The starting design was a 64-residue minibinder aimed at a peptidase A2 domain-containing protein from Gammaproteobacteria. Its structures, like every statement about binding here, came from computation rather than experiment.

Target sequence: MKPFPEHNVCEFSPWTGCAPLHIESWQGINKLIIGVHCKIEKANVENIAMLDTAAEWSIIGGKLAEKILEDKTLSIPTHLPITLSTRLGKFTGNVHRLAVSLIAEKGRGHDLEVDGSFIIMPDWKGPMVLGFHGFLERILFAIDHGVSSQQQGYIYFAMP

Starting design: MIRATIKAGGAIAFVDDEGSLIVVANASAPERTERLLERSARSESPRLRRAFRRVLRAFREARR

Predicted complex (target, then binder):
């Protein structure tokens, strides 16, 4: 008798939505990251952000950070400077509030818009980071890596 | 076996033996978290159903 194949399908209900995890190689850092598809709502810019439950803060760097600082309509600055000591060096930026959505896989529920708080640091050379403060602490989520079965991993997300 | 780790801000991470399912519950919204886990434990996927049932049990124990 032939066993039924295991379906690698994101079953979003009762979650708001679910999305595939992306294994990414970040240029300039020779290692893999676990990425999630997101959108910076007011900038109408989509990105793959590193999902990092161990990161204290959420970070936006590079040209996107420059765009946010140049165009005051894209975020709300809090005028709160934060300095991070990281293995990449010491970086200082200000915390800005902005809406960032986790993008659900088509047909697998709905995007989840989060009023996030991000340190905006143009000289940050790593990926955009979804860390604990300002993002992950504001949602409920489950991560199914699929690692032991070599299946597509998924994140499931909802508001508290 | 499900291992639980308490994170800053009252979040509790539940990780199964093989690390293939990680659930982060938010203790600041315990009723909504429990309802979400209860419904997830009725998944049509046998693997997810089993994993969420184990997480739900651990979540209830951690609250008491």
């Amino acid at each position: 008798m032939k066993p039924f194949p295991e379906h690698n399908v994101c079953e979003f209900s009762p979650w708001t939505g679910c999305a595939p995890l992306h294994i990414e190689s970040w240029q300039g850092i020779n290692k893999l990251i676990i990425g999630v598809h997101c959108k910076i709502e007011k900038a109408n810019v989509e990105n793959i952000a590193m999902l990092d439950t161990a990161a204290e803060w959420s970070i936006i760097g590079g040209k996107l950070a420059e765009k946010i600082l140049e165009d005051k309509t894209l975020s709300i600055p809090t005028h709160l400077p934060i300095t991070l000591s990281t293995r990449l060096g010491k970086f200082t930026g200000n915390v800005h509030r902005l809406a960032v959505s986790l993008i659900a896989e088509k047909g697998r529920g709905h995007d989840l818009e989060v009023d996030g708080s991000f340190i905006i640091m143009p000289d940050w050379k790593g990926p955009m980071v979804l860390g604990f403060h300002g993002f992950l602490e504001r949602i409920l989520f489950a991560i199914d890596h699929g690692v032991s079965s070599q299946q597509q991993g998924y994140i499931y997300f909802a508001m508290p | 076996m499900i291992r639980a780790t308490i994170k800053a801000g009252g979040a509790i991470a539940f990780v199964d033996d093989e690390g293939s399912l990680i659930v982060v519950a938010n203790a600041s919204a315990p009723e909504r978290t429990e309802r979400l886990l209860e419904r997830s434990a009725r998944s049509e996927s046998p693997r997810l159903r089993r994993a969420f049932r184990r997480v739900l049990r651990a979540f209830r124990e951690a609250r008491r």

The binder laid its third strand alongside the target, with Ser20, Ile22 and Val24 making backbone hydrogen bonds to the target's His145, Ile143 and Phe141, respectively. From its first helix, Leu36 rested against the target's Pro14, Trp15 and Leu140, and Ser40 hydrogen-bonded to that same tryptophan. From its second helix, Phe52 met the target's Trp15 and Ala142, while Arg47 formed a salt bridge with the target's Asp144. Each variant was made from the best design so far, the baseline, and compared with it.

Serine 20 to glycine: probably a much better binder. The serine, on the binder's third strand, had made a backbone hydrogen bond to the target's His145. Glycine kept it and added one to the neighboring Gly146. With no side chain, glycine can adopt backbone angles that other residues find costly, which may have let the strand follow the target's loop further. Elsewhere, the binder's Lys7, Ala8 and Arg32 gained contacts with the target's Thr53, Phe132 and Leu140, respectively, while its Val23 left the target's Ala142. This variant became the baseline.

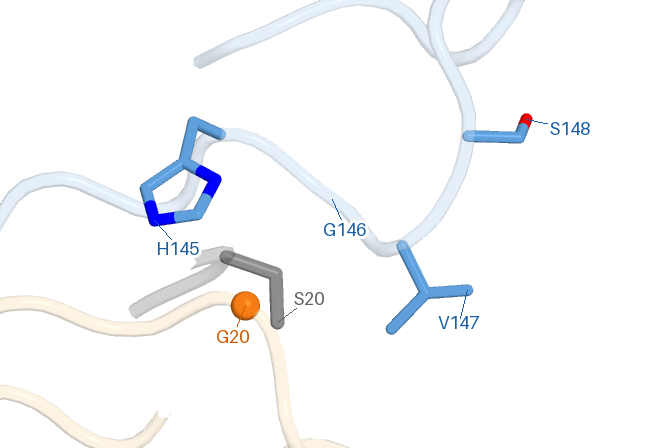
Serine 20 to glycine near the target's His145, Gly146 and Val147, with the old side chain in gray, the new in orange and target residues in blue. Dashes in these pictures mark polar contacts in a single prediction; the description keeps to bonds found in a majority of the models.

Once arginine 39 was changed to lysine, the binder was predicted to grip the target about as tightly as the baseline did. Both residues leaned from the first helix onto the target's Pro14. Each has a long hydrocarbon stem that can lie against a proline ring, so the exact charged tip apparently mattered little. Arginine stayed.

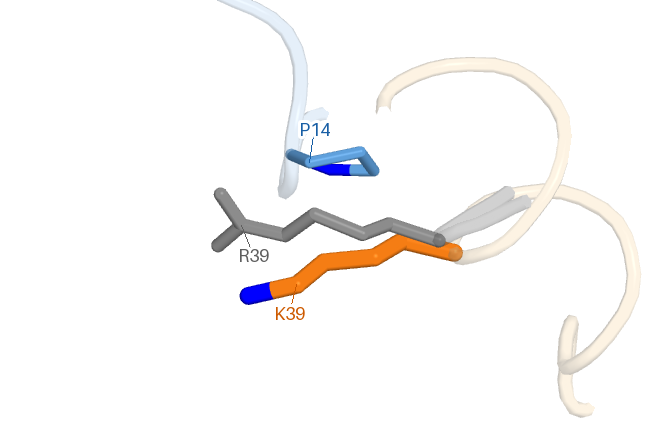
Arginine 39 to lysine beside the target's Pro14.

The computed verdict on arginine 32 to methionine was unchanged binding. Also on the first helix, the arginine had touched the target's Leu140 and Pro160 and hydrogen-bonded to the backbone of Met159. Methionine gave up the bond but lay against all three residues. Nonpolar contact seemed a fair substitute, though it offered no advantage and was not kept.

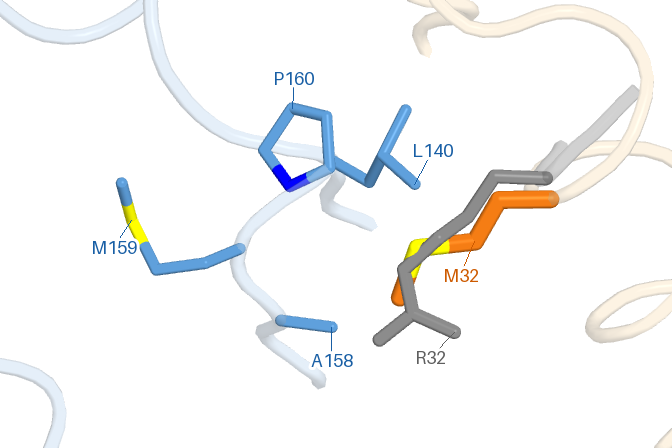
Arginine 32 to methionine near the target's Leu140, Met159 and Pro160.

For the glycine 20 to histidine variant, predicted affinity fell far below the baseline. Where glycine had bonded to the backbone of the target's His145 and Gly146, there were no reliable contacts to compare, because the binder could not be placed with confidence. A bulky ring may have been too much for a spot where even serine had fared worse than glycine.

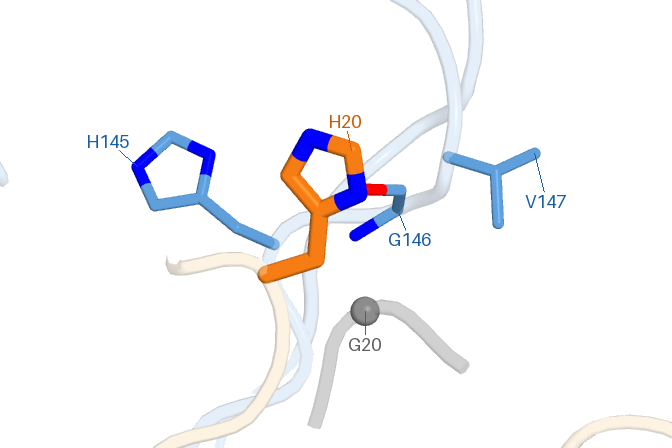
Glycine 20 to histidine by the target's His145, Gly146 and Val147.

Arginine 39 to alanine: probably a neutral change. Even a lone methyl group still reached the target's Pro14. The binder's Lys7 lost its hydrogen bond to the target's Thr53, and its Glu44 lost a backbone bond to the target's Glu11 while moving away from that like charge. Position 39 seemed to need neither length nor positive charge, and the baseline stood.

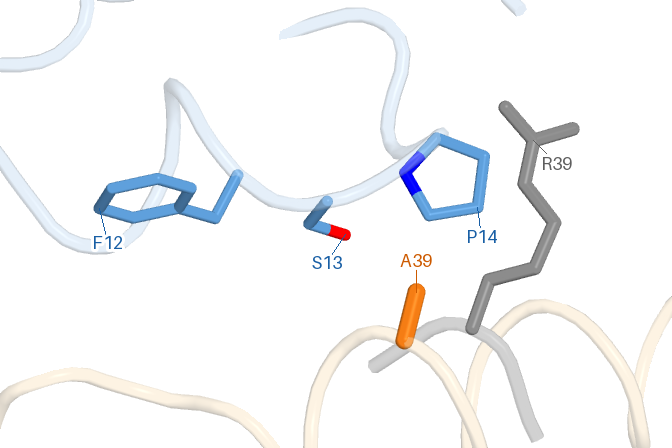
Arginine 39 to alanine beside the target's Phe12, Ser13 and Pro14.

With glutamate 18 changed to leucine, the binder was expected to hold the target far more loosely. Either side chain only grazed the target's Val147 from a binder loop, so direct contact did not explain the drop. However, the nearby Gly20 lost its bond to the target's Gly146, and the binder's Asn26 and Arg32 both left the target's Leu140. A greasy residue in this loop may have disturbed the approach to the third strand.

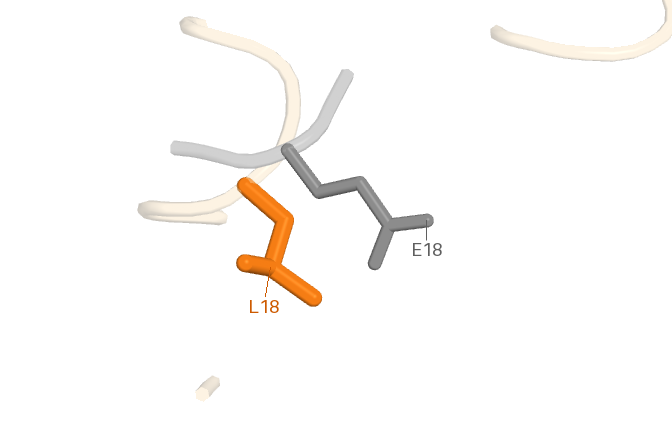
Glutamate 18 to leucine, with no target residue near enough to be drawn.

The verdict on leucine 21 to methionine was sharply reduced binding in the prediction. Leucine had sat against the target's Asp144 from the third strand, whereas methionine merely brushed Ile143 and Asp144. Its neighbors suffered too: the binder's Gly20 lost the bond to the target's Gly146, and its Ile22 came away from the target's His145. Both side chains are hydrophobic, so leucine's branched shape probably braced this stretch better than a flexible, unbranched chain could.

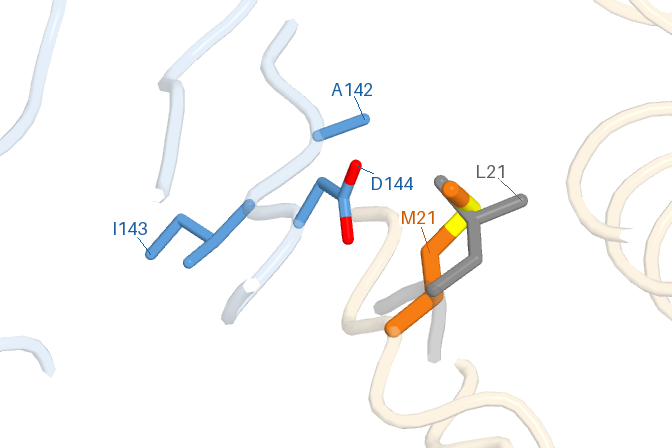
Leucine 21 to methionine near the target's Ala142, Ile143 and Asp144.

For the lysine 7 to leucine variant, modelled affinity stayed level. Lysine, on the binder's first strand, had both touched and hydrogen-bonded to the target's Thr53. Leucine cannot make that side-chain bond and hardly reached the threonine. The bond therefore looked dispensable, perhaps because water can satisfy such polar groups equally well. Lysine remained.

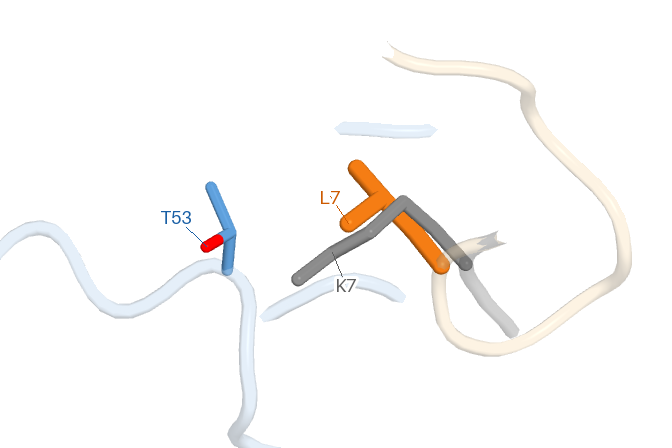
Lysine 7 to leucine beside the target's Thr53.

Arginine 32 to proline: likely neither a better nor a worse binder. Proline kept contact with the target's Pro160 but gave up Leu140 and the bond to Met159, and the binder's Asn26 also slipped off the target's Leu140. Proline often disrupts helices, but this position lies near the start of one, where it is more easily accommodated. As with methionine, losing arginine's hydrogen bond had no evident cost, and the baseline was retained.

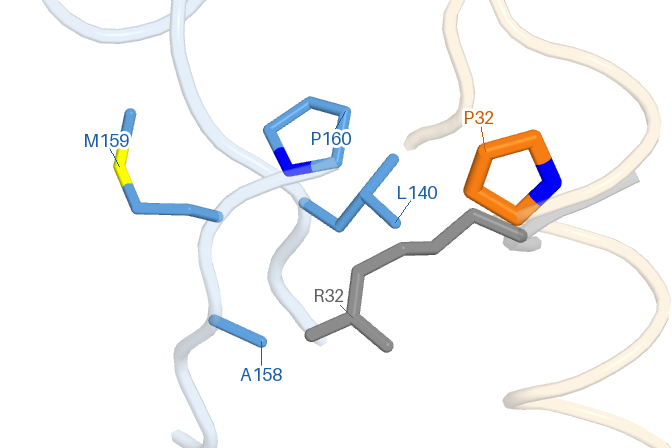
Arginine 32 to proline near the target's Leu140, Met159 and Pro160.

Once asparagine 26 was changed to valine, the predicted grip was much looser than the baseline's. In the loop after the third strand, asparagine had hydrogen-bonded to the backbone of the target's Glu137 and touched Leu140. Valine dropped the bond, kept Leu140 and added Pro160. That exchange alone did not clearly account for so large a fall. One possibility is that valine, which branches close to the backbone, suited the loop's shape poorly.

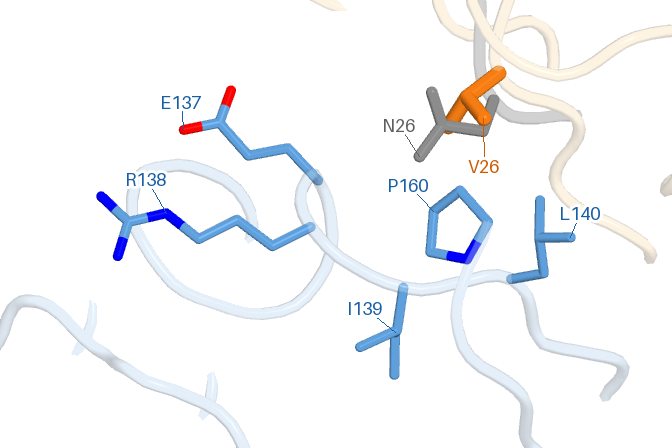
Asparagine 26 to valine near the target's Glu137, Leu140 and Pro160.

For serine 43 to glutamate, the computed verdict was no real change in binding. Serine, in the loop between the binder's helices, had hydrogen-bonded to the target's Glu11. Glutamate lay against the target's Pro14 instead, plausibly avoiding the like charge. Among other shifts, the binder's Leu48 gained contact with the target's Tyr156, and its Glu44 lost the backbone bond to the target's Glu11. Gains and losses apparently balanced, and serine stayed.

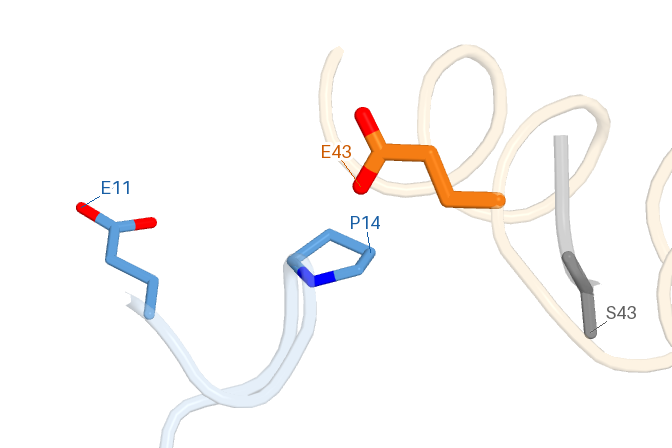
Serine 43 to glutamate beside the target's Glu11 and Pro14.

In the glutamate 44 to aspartate variant, expected affinity held steady. The glutamate had touched the target's Glu11 and bonded to it through the backbone, at the price of bringing negative charges together. The shorter aspartate made no consistent contact with the target. Shedding a favorable and an unfavorable interaction together may have left little net effect.

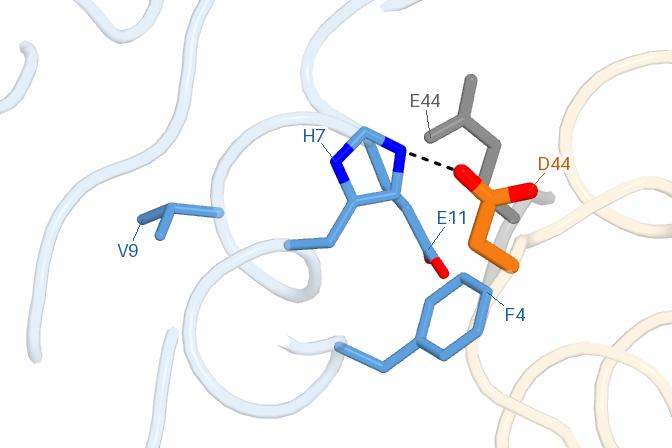
Glutamate 44 to aspartate near the target's His7, Val9 and Glu11.

Glutamate 44 to asparagine: probably another neutral change. Asparagine removed the charge altogether and only skimmed the target's Glu11, while the binder's Val24 picked up contact with the target's Phe132. Neither shortening nor neutralizing this loop residue made a clear difference, which suggested it carried little of the interface. Neither replacement was adopted.

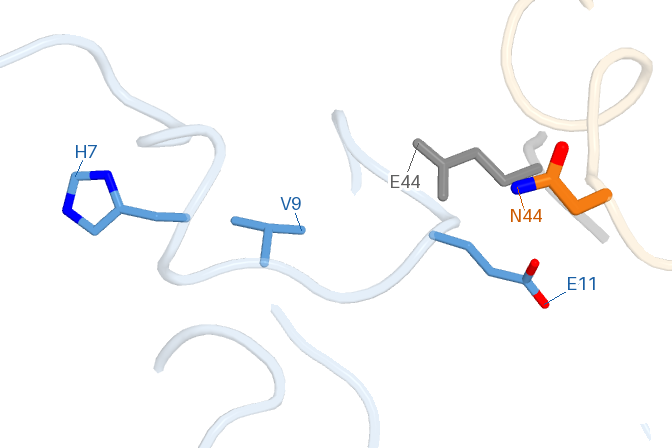
Glutamate 44 to asparagine near the target's His7, Val9 and Glu11.

After valine 24 was changed to glutamate, the binder was predicted to hold on far more weakly. Both residues made the third strand's backbone bond to the target's Phe141 and lay against that residue, although the binder's Ala11 lost contact with the target's Phe132. The likely problem was chemical. A carboxylate among the target's Phe132, Leu136 and Phe141 would give up water without gaining a charged partner, whereas valine suits both oily surroundings and strand geometry.

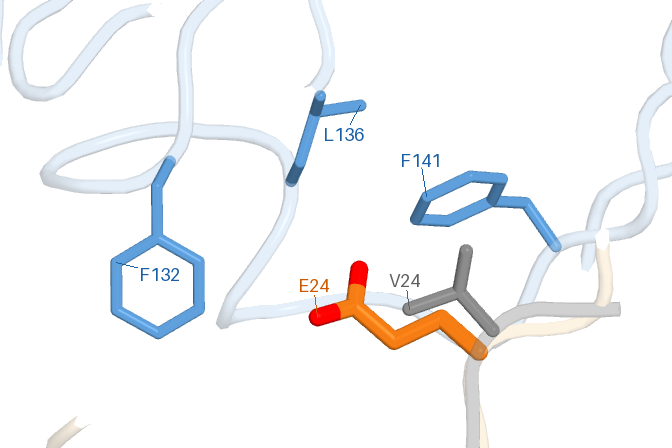
Valine 24 to glutamate among the target's Phe132, Leu136 and Phe141.

The modelled verdict on leucine 36 to phenylalanine was greatly reduced binding. Leucine had reached from the first helix to the target's Pro14, Trp15 and Leu140 at once. With phenylalanine, no trustworthy binding arrangement emerged. The site was presumably already well filled, so a larger, rigid ring could not fit despite being hydrophobic.

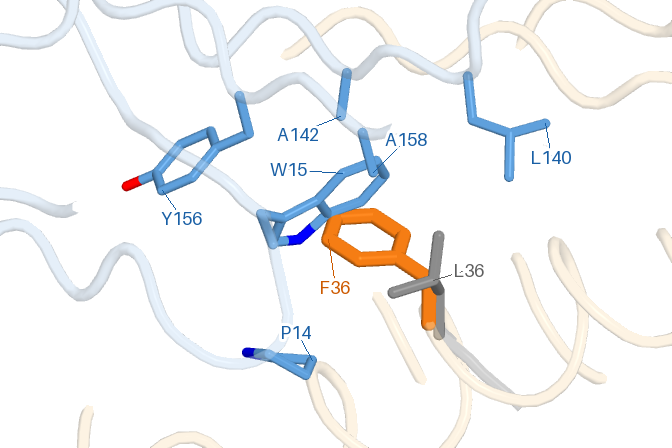
Leucine 36 to phenylalanine, laid onto the baseline's pose, near the target's Pro14, Trp15 and Leu140.

For the arginine 39 to valine variant, computed affinity was about level with the baseline. Valine kept the contact with the target's Pro14 and added Ser13. The binder's Asn26 reached the target's Pro160, while its Lys7 and Glu44 lost their hydrogen bonds, as in the alanine variant. This position again seemed indifferent to side-chain shape, and arginine stayed.

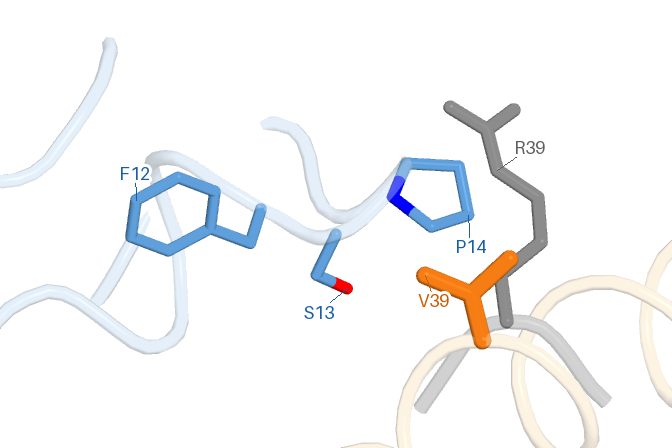
Arginine 39 to valine beside the target's Phe12, Ser13 and Pro14.

Asparagine 26 to proline: probably a better binder. Proline gave up the hydrogen bond to the target's Glu137 and settled against Leu140 and Pro160. Elsewhere, the binder's Lys7 switched to bonding with the backbone of the target's Thr53, and its Arg32 left the target's Leu140. Valine had touched the same residues as proline and fared much worse, so those contacts alone could not explain the gain. Proline's ring restricts the backbone and may have held the loop in a suitable shape. This variant became the baseline, carrying Gly20 with it.

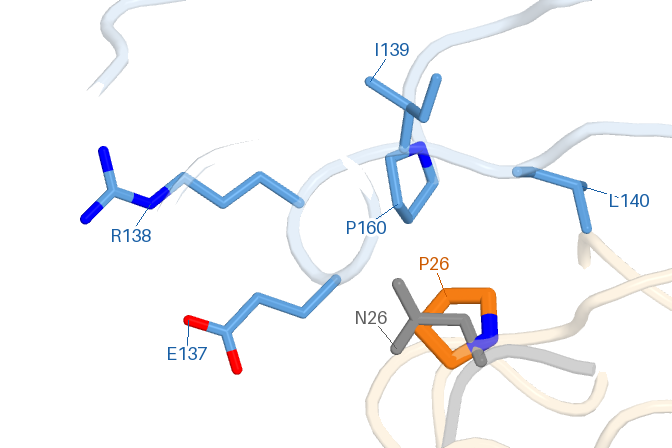
Asparagine 26 to proline near the target's Glu137, Leu140 and Pro160.

Once arginine 39 was changed to glutamate, the binder was expected to grip about as tightly as this new baseline. Glutamate rested on the target's Pro14 just as arginine had. Even reversing the charge made little difference, consistent with a contact that needed only the first carbons of the side chain. The change was not kept.

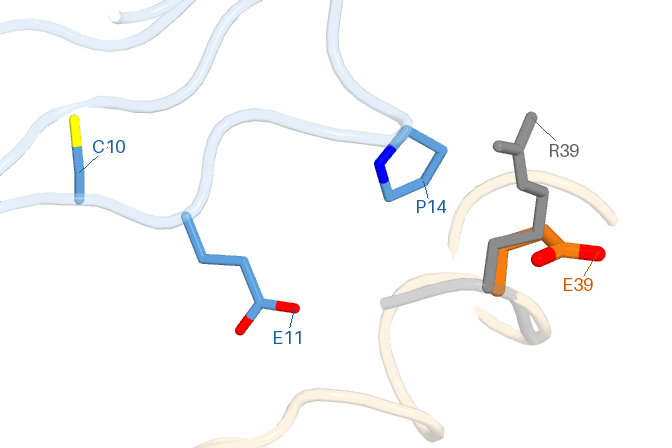
Arginine 39 to glutamate near the target's Cys10, Glu11 and Pro14.

The best design overall combined serine 20 to glycine with asparagine 26 to proline. It had a confidently modelled interface and was predicted to bind far better than the start.

Final design: MIRATIKAGGAIAFVDDEGGLIVVAPASAPERTERLLERSARSESPRLRRAFRRVLRAFREARR

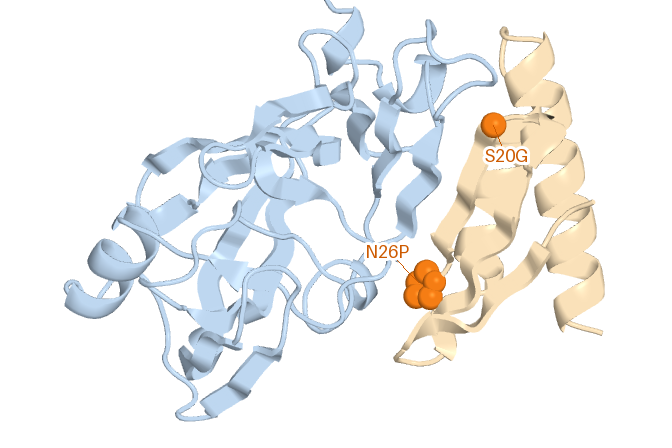
The final complex, with the target in pale blue, the binder in pale orange and the side chains that differ from the start as orange spheres.

For this target, the predictions favor a binder strand that pairs with the backbone from Phe141 through Gly146. On the binder, that meant glycine at 20, branched leucine at 21 and nonpolar valine at 24, followed by proline at 26 against the target's Leu140 and Pro160. They also favor leucine at binder position 36, fitted against the target's Pro14, Trp15 and Leu140. The binder's Ile22, Ser40, Arg47 and Phe52 held their contacts in the final design but were never varied, so their preferences remain untested.

Binder positions 7, 32, 39, 43 and 44 tolerated every replacement tried, with no clear predicted gain. The predictions argue against bulk at 20, an aromatic ring at 36, negative charge at 24, methionine at 21, valine at 26 and leucine in place of the loop's Glu18. Overall, they favor a snug fit and a suitable backbone shape along the paired strand over larger side chains or extra polar contacts at the edges.